Scientist: The target is a plasmid replication protein from Enterobacterales containing a RepL domain, and the binder is an antibody Fv.

Target sequence: MRGFVRTFRLVEFGKRLSELSPSGQKIFWYLVDIADWKLGRVVTTQAELAERFETTIRTVERAVKELTKQNLIKHKRGIYAINPEFVWGGRSWNIPKASYYTLNAEKLPGVIDFASAAQAINGKKLEEAGRKTLREISARKLRGT

Starting heavy and light chains: VH: QVQLQESGPGLVKPSETLSLTCTVSGFSDDDYDWHWVRQAPGKGLEWLGVINDDGETEYNTPFTSRLTISVDTSKNQFSLKLSSVTAADTAVYYCAREFLFSIDHWGQGTLVTVSS VL: EIVLTQSPDFQSVTPKEKVTITCRASQSLFGFLHWYQQKPDQSPKLLIKHLFMLASGIPSRFSGSGSGTDFTLTINSLEAEDAATYYCQQYLGIRWTFGQGTKLEIK

Modelled complex:
């Protein structure tokens, strides 16, 4: 719930939004409109976004880079994770489960504390995925990095 | 299919308390904020205040001493009380739902007349 | 308090014409502005959100533009059903404010 810190967050949010092109702003708010708010993310492609906005894939690529540079989203392999520090449309207890927090935790086997990342993610589904991933990482470590 | 419906007395005497309830149907798991907005006859929209499902409130500055907004999540209701009313409080009162910074649903409005 | 001043207060318009309504804010809104439409004896309806995103079901003849403190609602080819009062609303502050409204009537 964001009501009582709203003014400070909104000014910082507004400054970041105003740095975006019109395409960047439109794409950001579209992602907010269609997000799965249990995880704070959208699963889509740059081609689908380009078709939706009747624009080019290059324009979408630039917009996504703008959004990422401003830390309004994180983007990896068709997952567009919205920064919950600025926008969250679901229950506040799901904020620790936001995909925005987990995209970094999956980068490097062997240096990732996946158990800590799993605590920040959706409990049941991520707990299952986290256990599987930790078993796979441990097996790789035993065979060598 | 969210629907909001205002209910309460349409006539209130000066100096008394105006009391309205908004009943919400079609609740979802998403997090919403609940607003009251009024409109005096022939005039524009005036924002009164907001409440979240945790009961936290924010009121428009002129109303901070007279206005109370409350929520009863077990009944899917939120309420407005405005004390010490005068003829200037005669208006159509709307309840409204906010999702992510915008009102996506309005009640139909109820006229409250402040008169002796 | 963030004050929103609309112009004009009233406009008599002919169908098929382009109509513009302005909203000026007392401070920068960073694009945190909505437009609402209210037809006679009806509740308000969200028209444009976040400066220039059409709300669901709103025809493409409506558009929003602007930046900083100066914002414009445009109706590209007026239809008779567009006779209504239009309000801008800011959501930058904790306390929301509306503009005073612009009433459009058909000639």

Where is the site?

Colleague: It spans a helical surface bearing the target's Arg6, Leu10, Phe13 and Trp29, and loops around Trp37 and Gly89. Numbering is sequential along each chain, not by an antibody scheme. All structures and binding outcomes here are computed predictions, with no measurements behind them.

Scientist: In the first trial, does heavy Asn52Phe weaken or strengthen binding?

Colleague: It strengthens predicted binding, and the variant becomes the incumbent, the design that further mutations build on. The asparagine, in CDR-H2, has no steady contact, whereas phenylalanine rests against the target's Arg2. A ring may suit arginine's long side chain, though the pose also shifts.

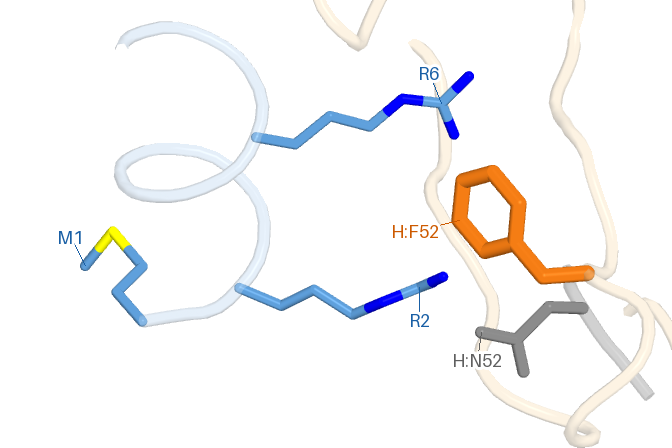
Heavy Asn52Phe, with the old side chain gray, the new one orange, and target Met1, Arg2 and Arg6 blue. The close-ups each come from a single predicted structure, whose polar contacts are dashed; the text follows the consensus of the predictions, so the two can differ.

Scientist: Tell me plainly whether heavy Leu100Tyr with light Phe32Thr helps or harms.

Colleague: It harms predicted binding badly. Heavy Leu100 in CDR-H3 sits against target Val32, Trp37 and Gly89, while light Phe32 in CDR-L1 covers Leu10, Phe13, Gly14 and Leu17. The variant has no reliable pose. Tyrosine may crowd one hydrophobic patch, or threonine leave the other uncovered.

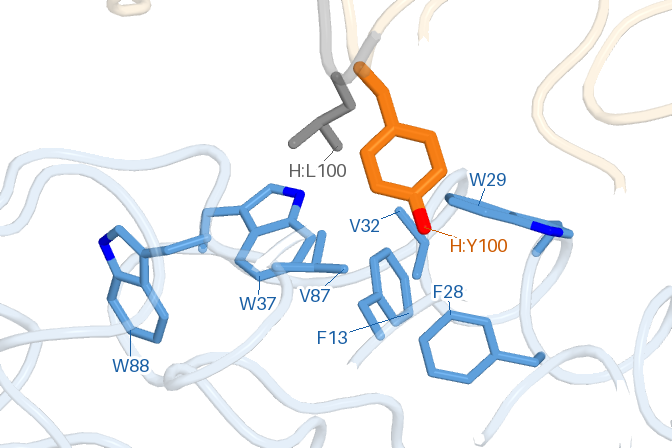
Heavy Leu100Tyr overlaid on the earlier pose, with target Val32, Trp37 and Val87.

Scientist: Is the variant with light Phe30Asn and light His50Glu worse than the incumbent?

Colleague: Yes, it is predicted to be far worse. Phe30 in CDR-L1 lies along target Val11, Gly14 and Lys15, and His50 in CDR-L2 meets Trp29. Losing both rings probably costs packing, but the variant cannot be placed confidently, so its contacts are unknown.

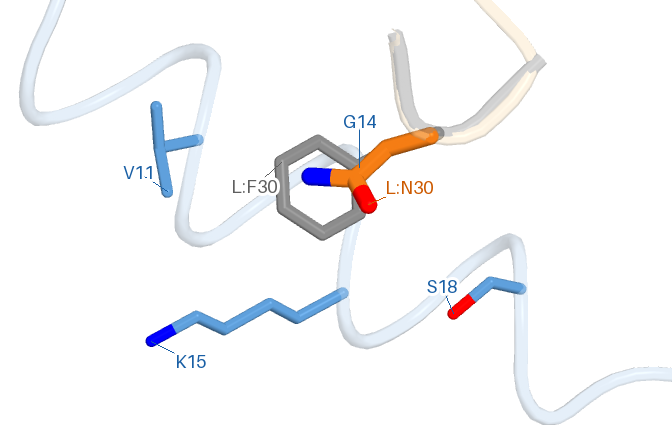
Light Phe30Asn overlaid on the earlier pose, with target Val11, Gly14 and Lys15.

Scientist: How would you characterise the impact of light Phe52Arg on the bound state?

Colleague: The modelled bound state is greatly destabilised. This CDR-L2 phenylalanine leans on target Pro22, Gln25 and Lys26, and with arginine no dependable pose emerges. A positive charge beside Lys26 is plausibly a poor replacement for a nonpolar surface.

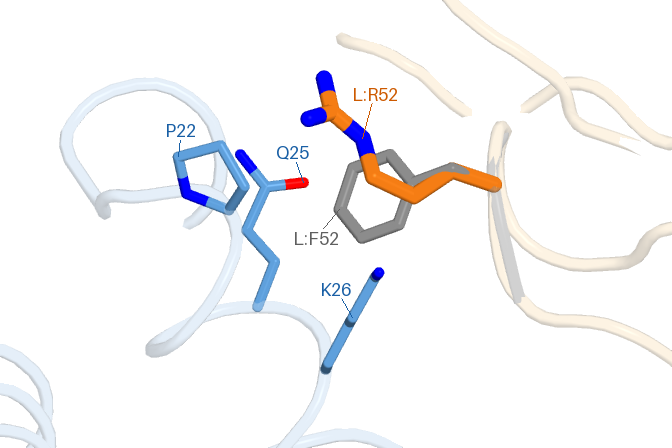
Light Phe52Arg overlaid on the earlier pose, with target Pro22, Gln25 and Lys26.

Scientist: Evaluate the effect of heavy Asp31Asn with light His50Val on affinity.

Colleague: Predicted affinity decreases sharply. Heavy Asp31 in CDR-H1 forms a salt bridge with target Arg91, which neutral asparagine cannot keep. Valine at light 50 lacks the ring that meets target Trp29. Either loss could matter, and there is no trustworthy pose to inspect.

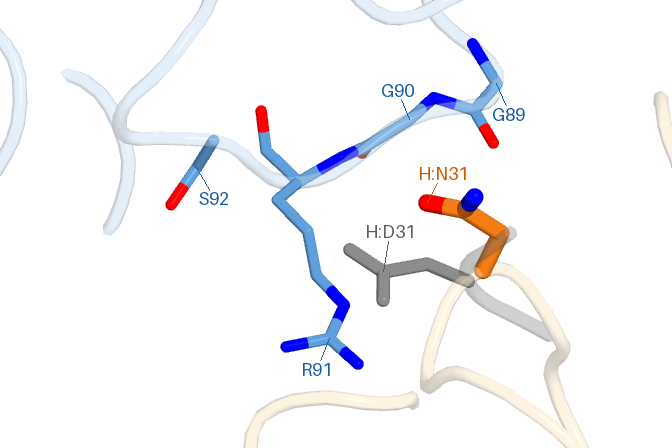
Heavy Asp31Asn overlaid on the earlier pose, with target Gly89 through Ser92.

Scientist: Do heavy Phe52Asp and heavy Phe99Glu together weaken or strengthen binding?

Colleague: They weaken predicted binding greatly, leaving the pose uncertain. In the incumbent, heavy Phe52 touches target Arg2, and Phe99 in CDR-H3 covers Gly89. Aspartate might seem a natural partner for arginine, but both rings are lost, and glutamate may sit poorly near the loop's backbone oxygens.

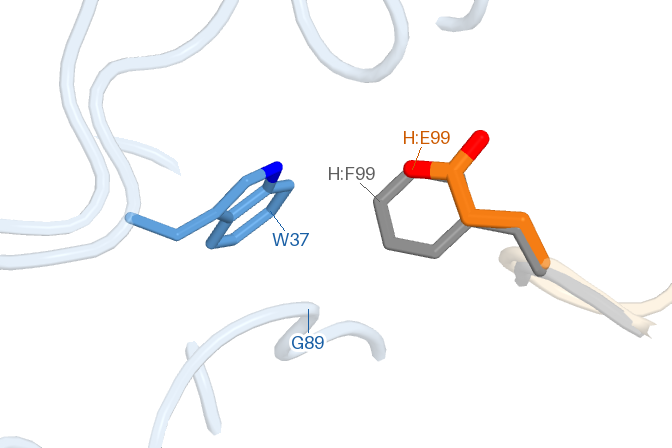
Heavy Phe99Glu overlaid on the earlier pose, with target Trp37 and Gly89.

Scientist: Does heavy Asp29Tyr with heavy Phe99Asp help or harm?

Colleague: It harms computed binding severely. Asp29 in CDR-H1 makes a backbone hydrogen bond to target Arg91, while tyrosine finds no steady partner. Position 99 gives up target Gly89 and only grazes Arg140. The pose shifts, and heavy Leu100 loses target Trp37. Both acids at 99 now accompany large losses, although neither is tested alone.

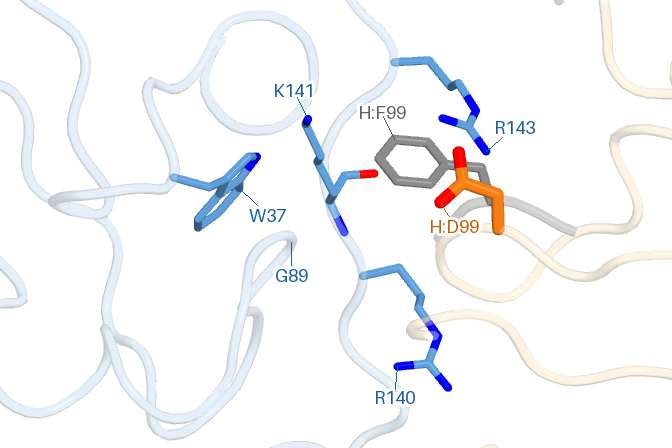
Heavy Phe99Asp, with target Trp37, Gly89 and Arg140.

Scientist: Is the variant with light Phe30Tyr and light Leu92Trp worse at binding?

Colleague: Yes, much worse in the prediction, with no settled pose. Phe30 lies over target Val11, Gly14 and Lys15, and Leu92 in CDR-L3 meets Leu10 and Val11. Both mutations add bulk against the same helix, so crowding is a reasonable guess.

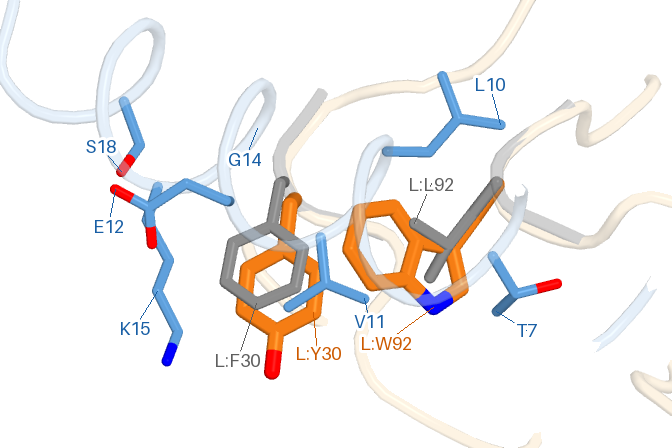
Light Phe30Tyr and Leu92Trp overlaid on the earlier pose, with target Leu10, Val11, Gly14 and Lys15.

Scientist: What does light Phe52Val do to the bound state?

Colleague: Its predicted stability is about unaltered, so the incumbent stays. Valine keeps the contact with target Lys26 but lets go of Pro22 and Gln25 as the pose shifts. Set beside the arginine trial, this suggests that nonpolar character matters more here than a large ring.

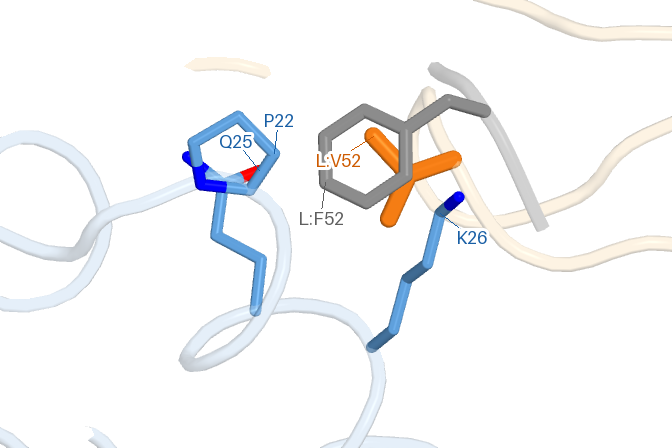
Light Phe52Val, with target Pro22, Gln25 and Lys26.

Scientist: Evaluate heavy Phe52Tyr together with light Phe30Tyr.

Colleague: There is no discernible effect on predicted affinity, and neither is kept. In a shifted pose, heavy 52 moves from target Arg2 to Arg6, while light 30 retains Gly14 and Lys15 but loses Val11. Tyrosine seems tolerable at both, which makes light Leu92Trp the likelier cause of the earlier pair's loss.

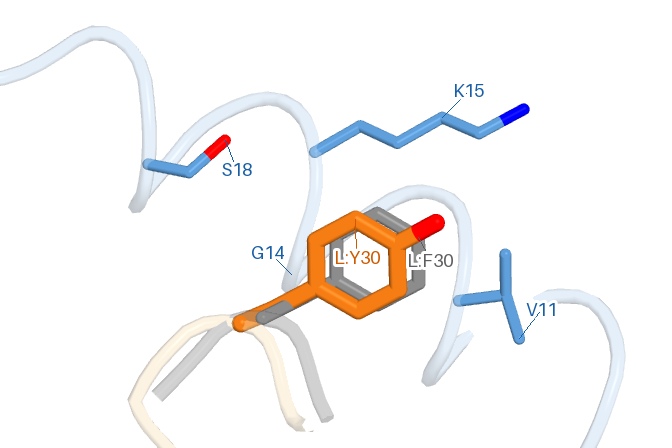
Light Phe30Tyr, with target Val11, Gly14 and Lys15.

Scientist: Does heavy Glu56Trp with light Phe52Asn weaken or strengthen binding?

Colleague: It weakens modelled binding by a wide margin. Heavy Glu56 in CDR-H2 touches target Arg2, and light Phe52 meets Pro22, Gln25 and Lys26. Their replacements cannot be placed reliably. Polar asparagine may fail where valine suffices, or tryptophan may be too bulky.

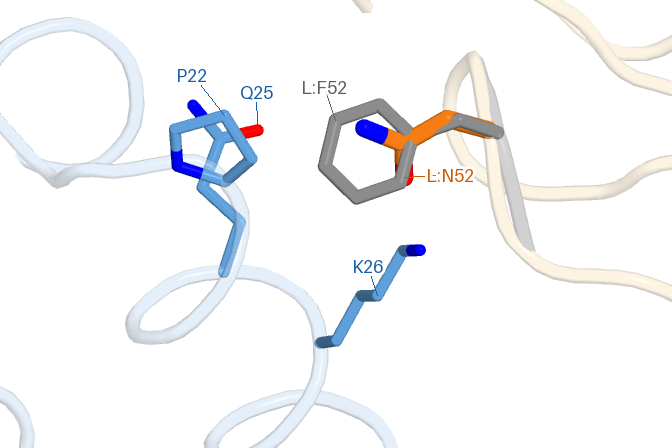
Light Phe52Asn overlaid on the earlier pose, with target Pro22, Gln25 and Lys26.

Scientist: Tell me whether heavy Asp53Gln with light Phe30Asn helps or harms.

Colleague: It harms predicted binding greatly, and no convincing pose remains. Heavy Asp53 in CDR-H2 has no steady contact to lose, whereas light Phe30 covers target Val11, Gly14 and Lys15. Suspicion falls on the light mutation, though a pair cannot establish that.

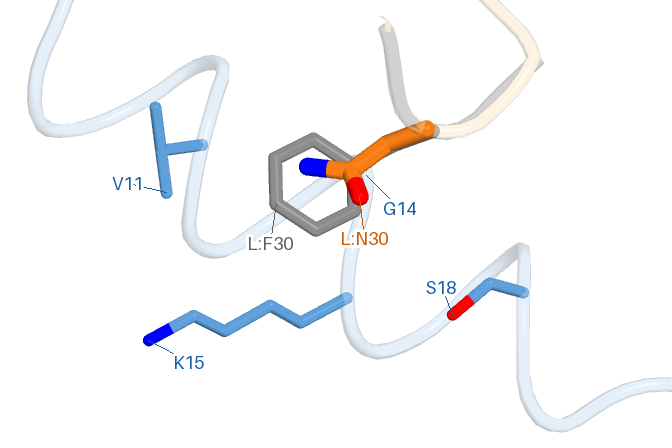
Light Phe30Asn overlaid on the earlier pose, beside target Val11, Gly14, Lys15 and Ser18.

Scientist: Is the variant with heavy Glu56Tyr and heavy Glu98Gln worse than the incumbent?

Colleague: No, it is predicted to be better, and becomes the incumbent. Where Glu56 touches only target Arg2, tyrosine spreads over Met1, Arg2 and Gly3 and hydrogen-bonds to the Gly3 backbone. Position 98 in CDR-H3 loses its salt bridge to target Arg6 and has no steady contact, while heavy Asp29 gains a bridge to Lys38. The credit belongs to the pair.

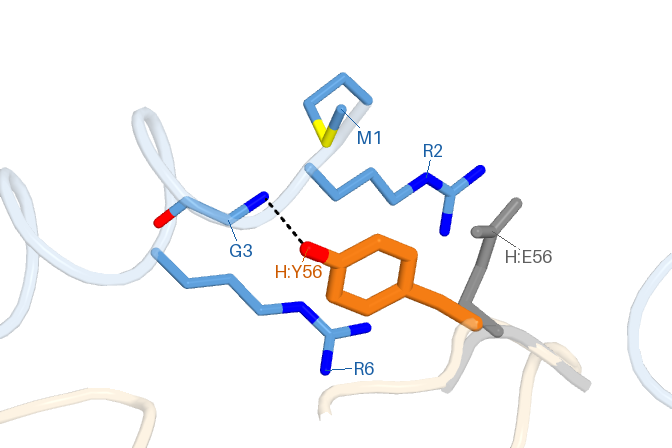
Heavy Glu56Tyr, with the old binder overlaid on the new pose, beside target Met1, Arg2 and Gly3.

Scientist: How would you characterise the impact of heavy Tyr56Gln?

Colleague: The modelled bound state is about as stable, and tyrosine stays. Glutamine touches only target Arg2, the pose shifts, and heavy Asp29 loses its bridge to Lys38. Tyrosine's extra contacts therefore seem dispensable. The preceding gain may owe more to removing one or both glutamates.

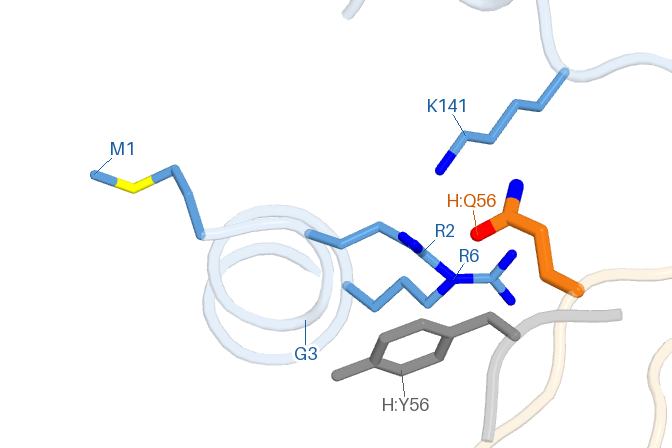
Heavy Tyr56Gln, with target Met1, Arg2, Gly3 and Arg6.

Scientist: Evaluate the effect of light Ile94Ser on affinity.

Colleague: Predicted affinity is essentially unchanged, so the incumbent stands. Isoleucine in CDR-L3 contacts target Gly3 and Arg6. Serine keeps Gly3 and makes a backbone hydrogen bond to Thr7, while heavy Asp29 again loses target Lys38. Hydrophobic bulk appears optional here.

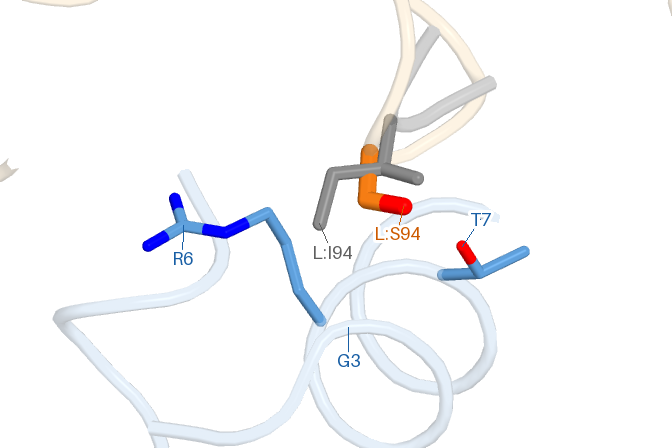
Light Ile94Ser, with target Gly3, Arg6 and Thr7.

Scientist: Does light Phe30Asn alone weaken or strengthen binding?

Colleague: It weakens predicted binding drastically. Without the ring over target Val11, Gly14 and Lys15, there is no credible pose, so this mutation could account for both earlier losses that include it. Glycine leaves the helix surface open, and a broad ring probably covers it as a small amide cannot.

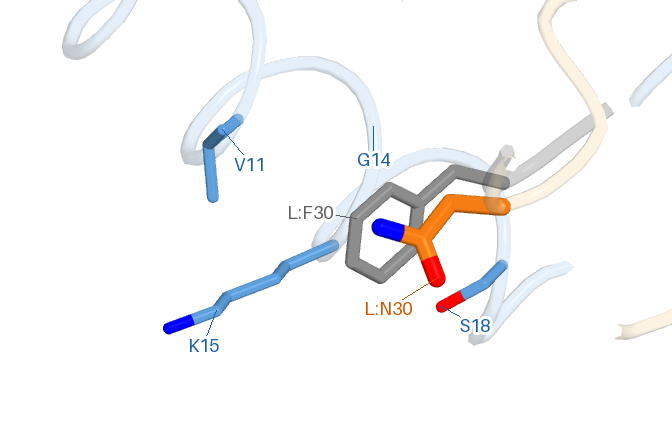
Light Phe30Asn overlaid on the earlier pose, near target Val11, Gly14 and Lys15.

Scientist: Tell me plainly whether heavy Asp30Gly with heavy Phe99His helps or harms.

Colleague: It helps predicted binding, and both mutations are kept. Both old residues rest against target Gly89. Now Gly30 in CDR-H1 makes a backbone hydrogen bond to Arg91, and His99 stays against Gly89 while hydrogen-bonding to its backbone. Heavy Asp29 trades its backbone bond to target Arg91 for a salt bridge, and heavy Leu100 gains Val32. Glycine may let the loop settle while histidine supplies a polar ring, but their shares cannot be separated.

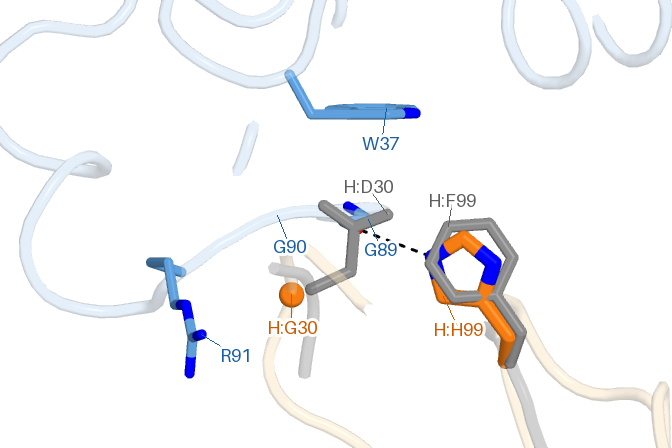
Heavy Asp30Gly and Phe99His, with target Trp37, Gly89, Gly90 and Arg91.

Scientist: Which design ranks best overall?

Colleague: That one, which is predicted to bind far better than the start. It carries Asp30Gly, Asn52Phe, Glu56Tyr, Glu98Gln and Phe99His, all in the heavy chain.

Its sequence is: VH: QVQLQESGPGLVKPSETLSLTCTVSGFSDGDYDWHWVRQAPGKGLEWLGVIFDDGYTEYNTPFTSRLTISVDTSKNQFSLKLSSVTAADTAVYYCARQHLFSIDHWGQGTLVTVSS VL: EIVLTQSPDFQSVTPKEKVTITCRASQSLFGFLHWYQQKPDQSPKLLIKHLFMLASGIPSRFSGSGSGTDFTLTINSLEAEDAATYYCQQYLGIRWTFGQGTKLEIK

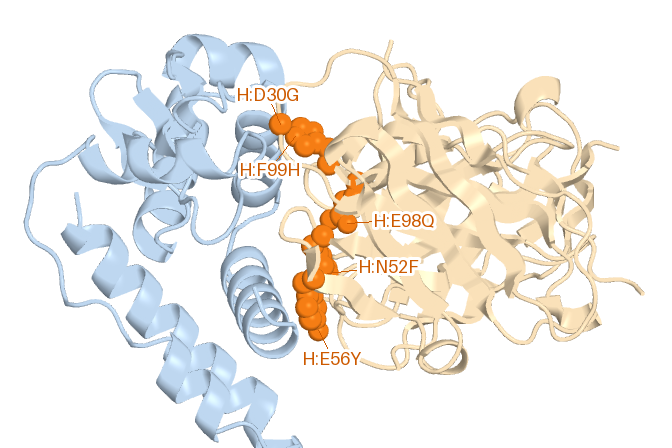
The final complex, with the target pale blue, the binder pale orange, and side chains that differ from the start as orange spheres.

Scientist: So what does this target want from a binder?

Colleague: The predictions favor aromatic and nonpolar cover over its helices. The clearest case is light 30, where phenylalanine or tyrosine serves and asparagine does not. In the confidently modelled final interface, light Phe32 and heavy Phe101 cover target Leu10 and Phe13, light His50 meets Trp29, and heavy Leu100 meets Val32 and Trp37, though none is tested alone. Light 52 does well with phenylalanine or valine, and heavy 52 with an aromatic ring beside the target's N-terminal arginines.

At the target's loops they favor polar partners: heavy Asp29 and Asp31 for Arg91, with Asp29 also reaching Lys38, and heavy Gly30 paired with His99 for hydrogen bonds. Heavy 56 accepts tyrosine or glutamine, and light 94 isoleucine or serine.

Besides keeping the ring at light 30, the predictions favor avoiding arginine at light 52. On the weaker evidence of paired mutations, they also discourage acids at heavy 99 and tryptophan at light 92.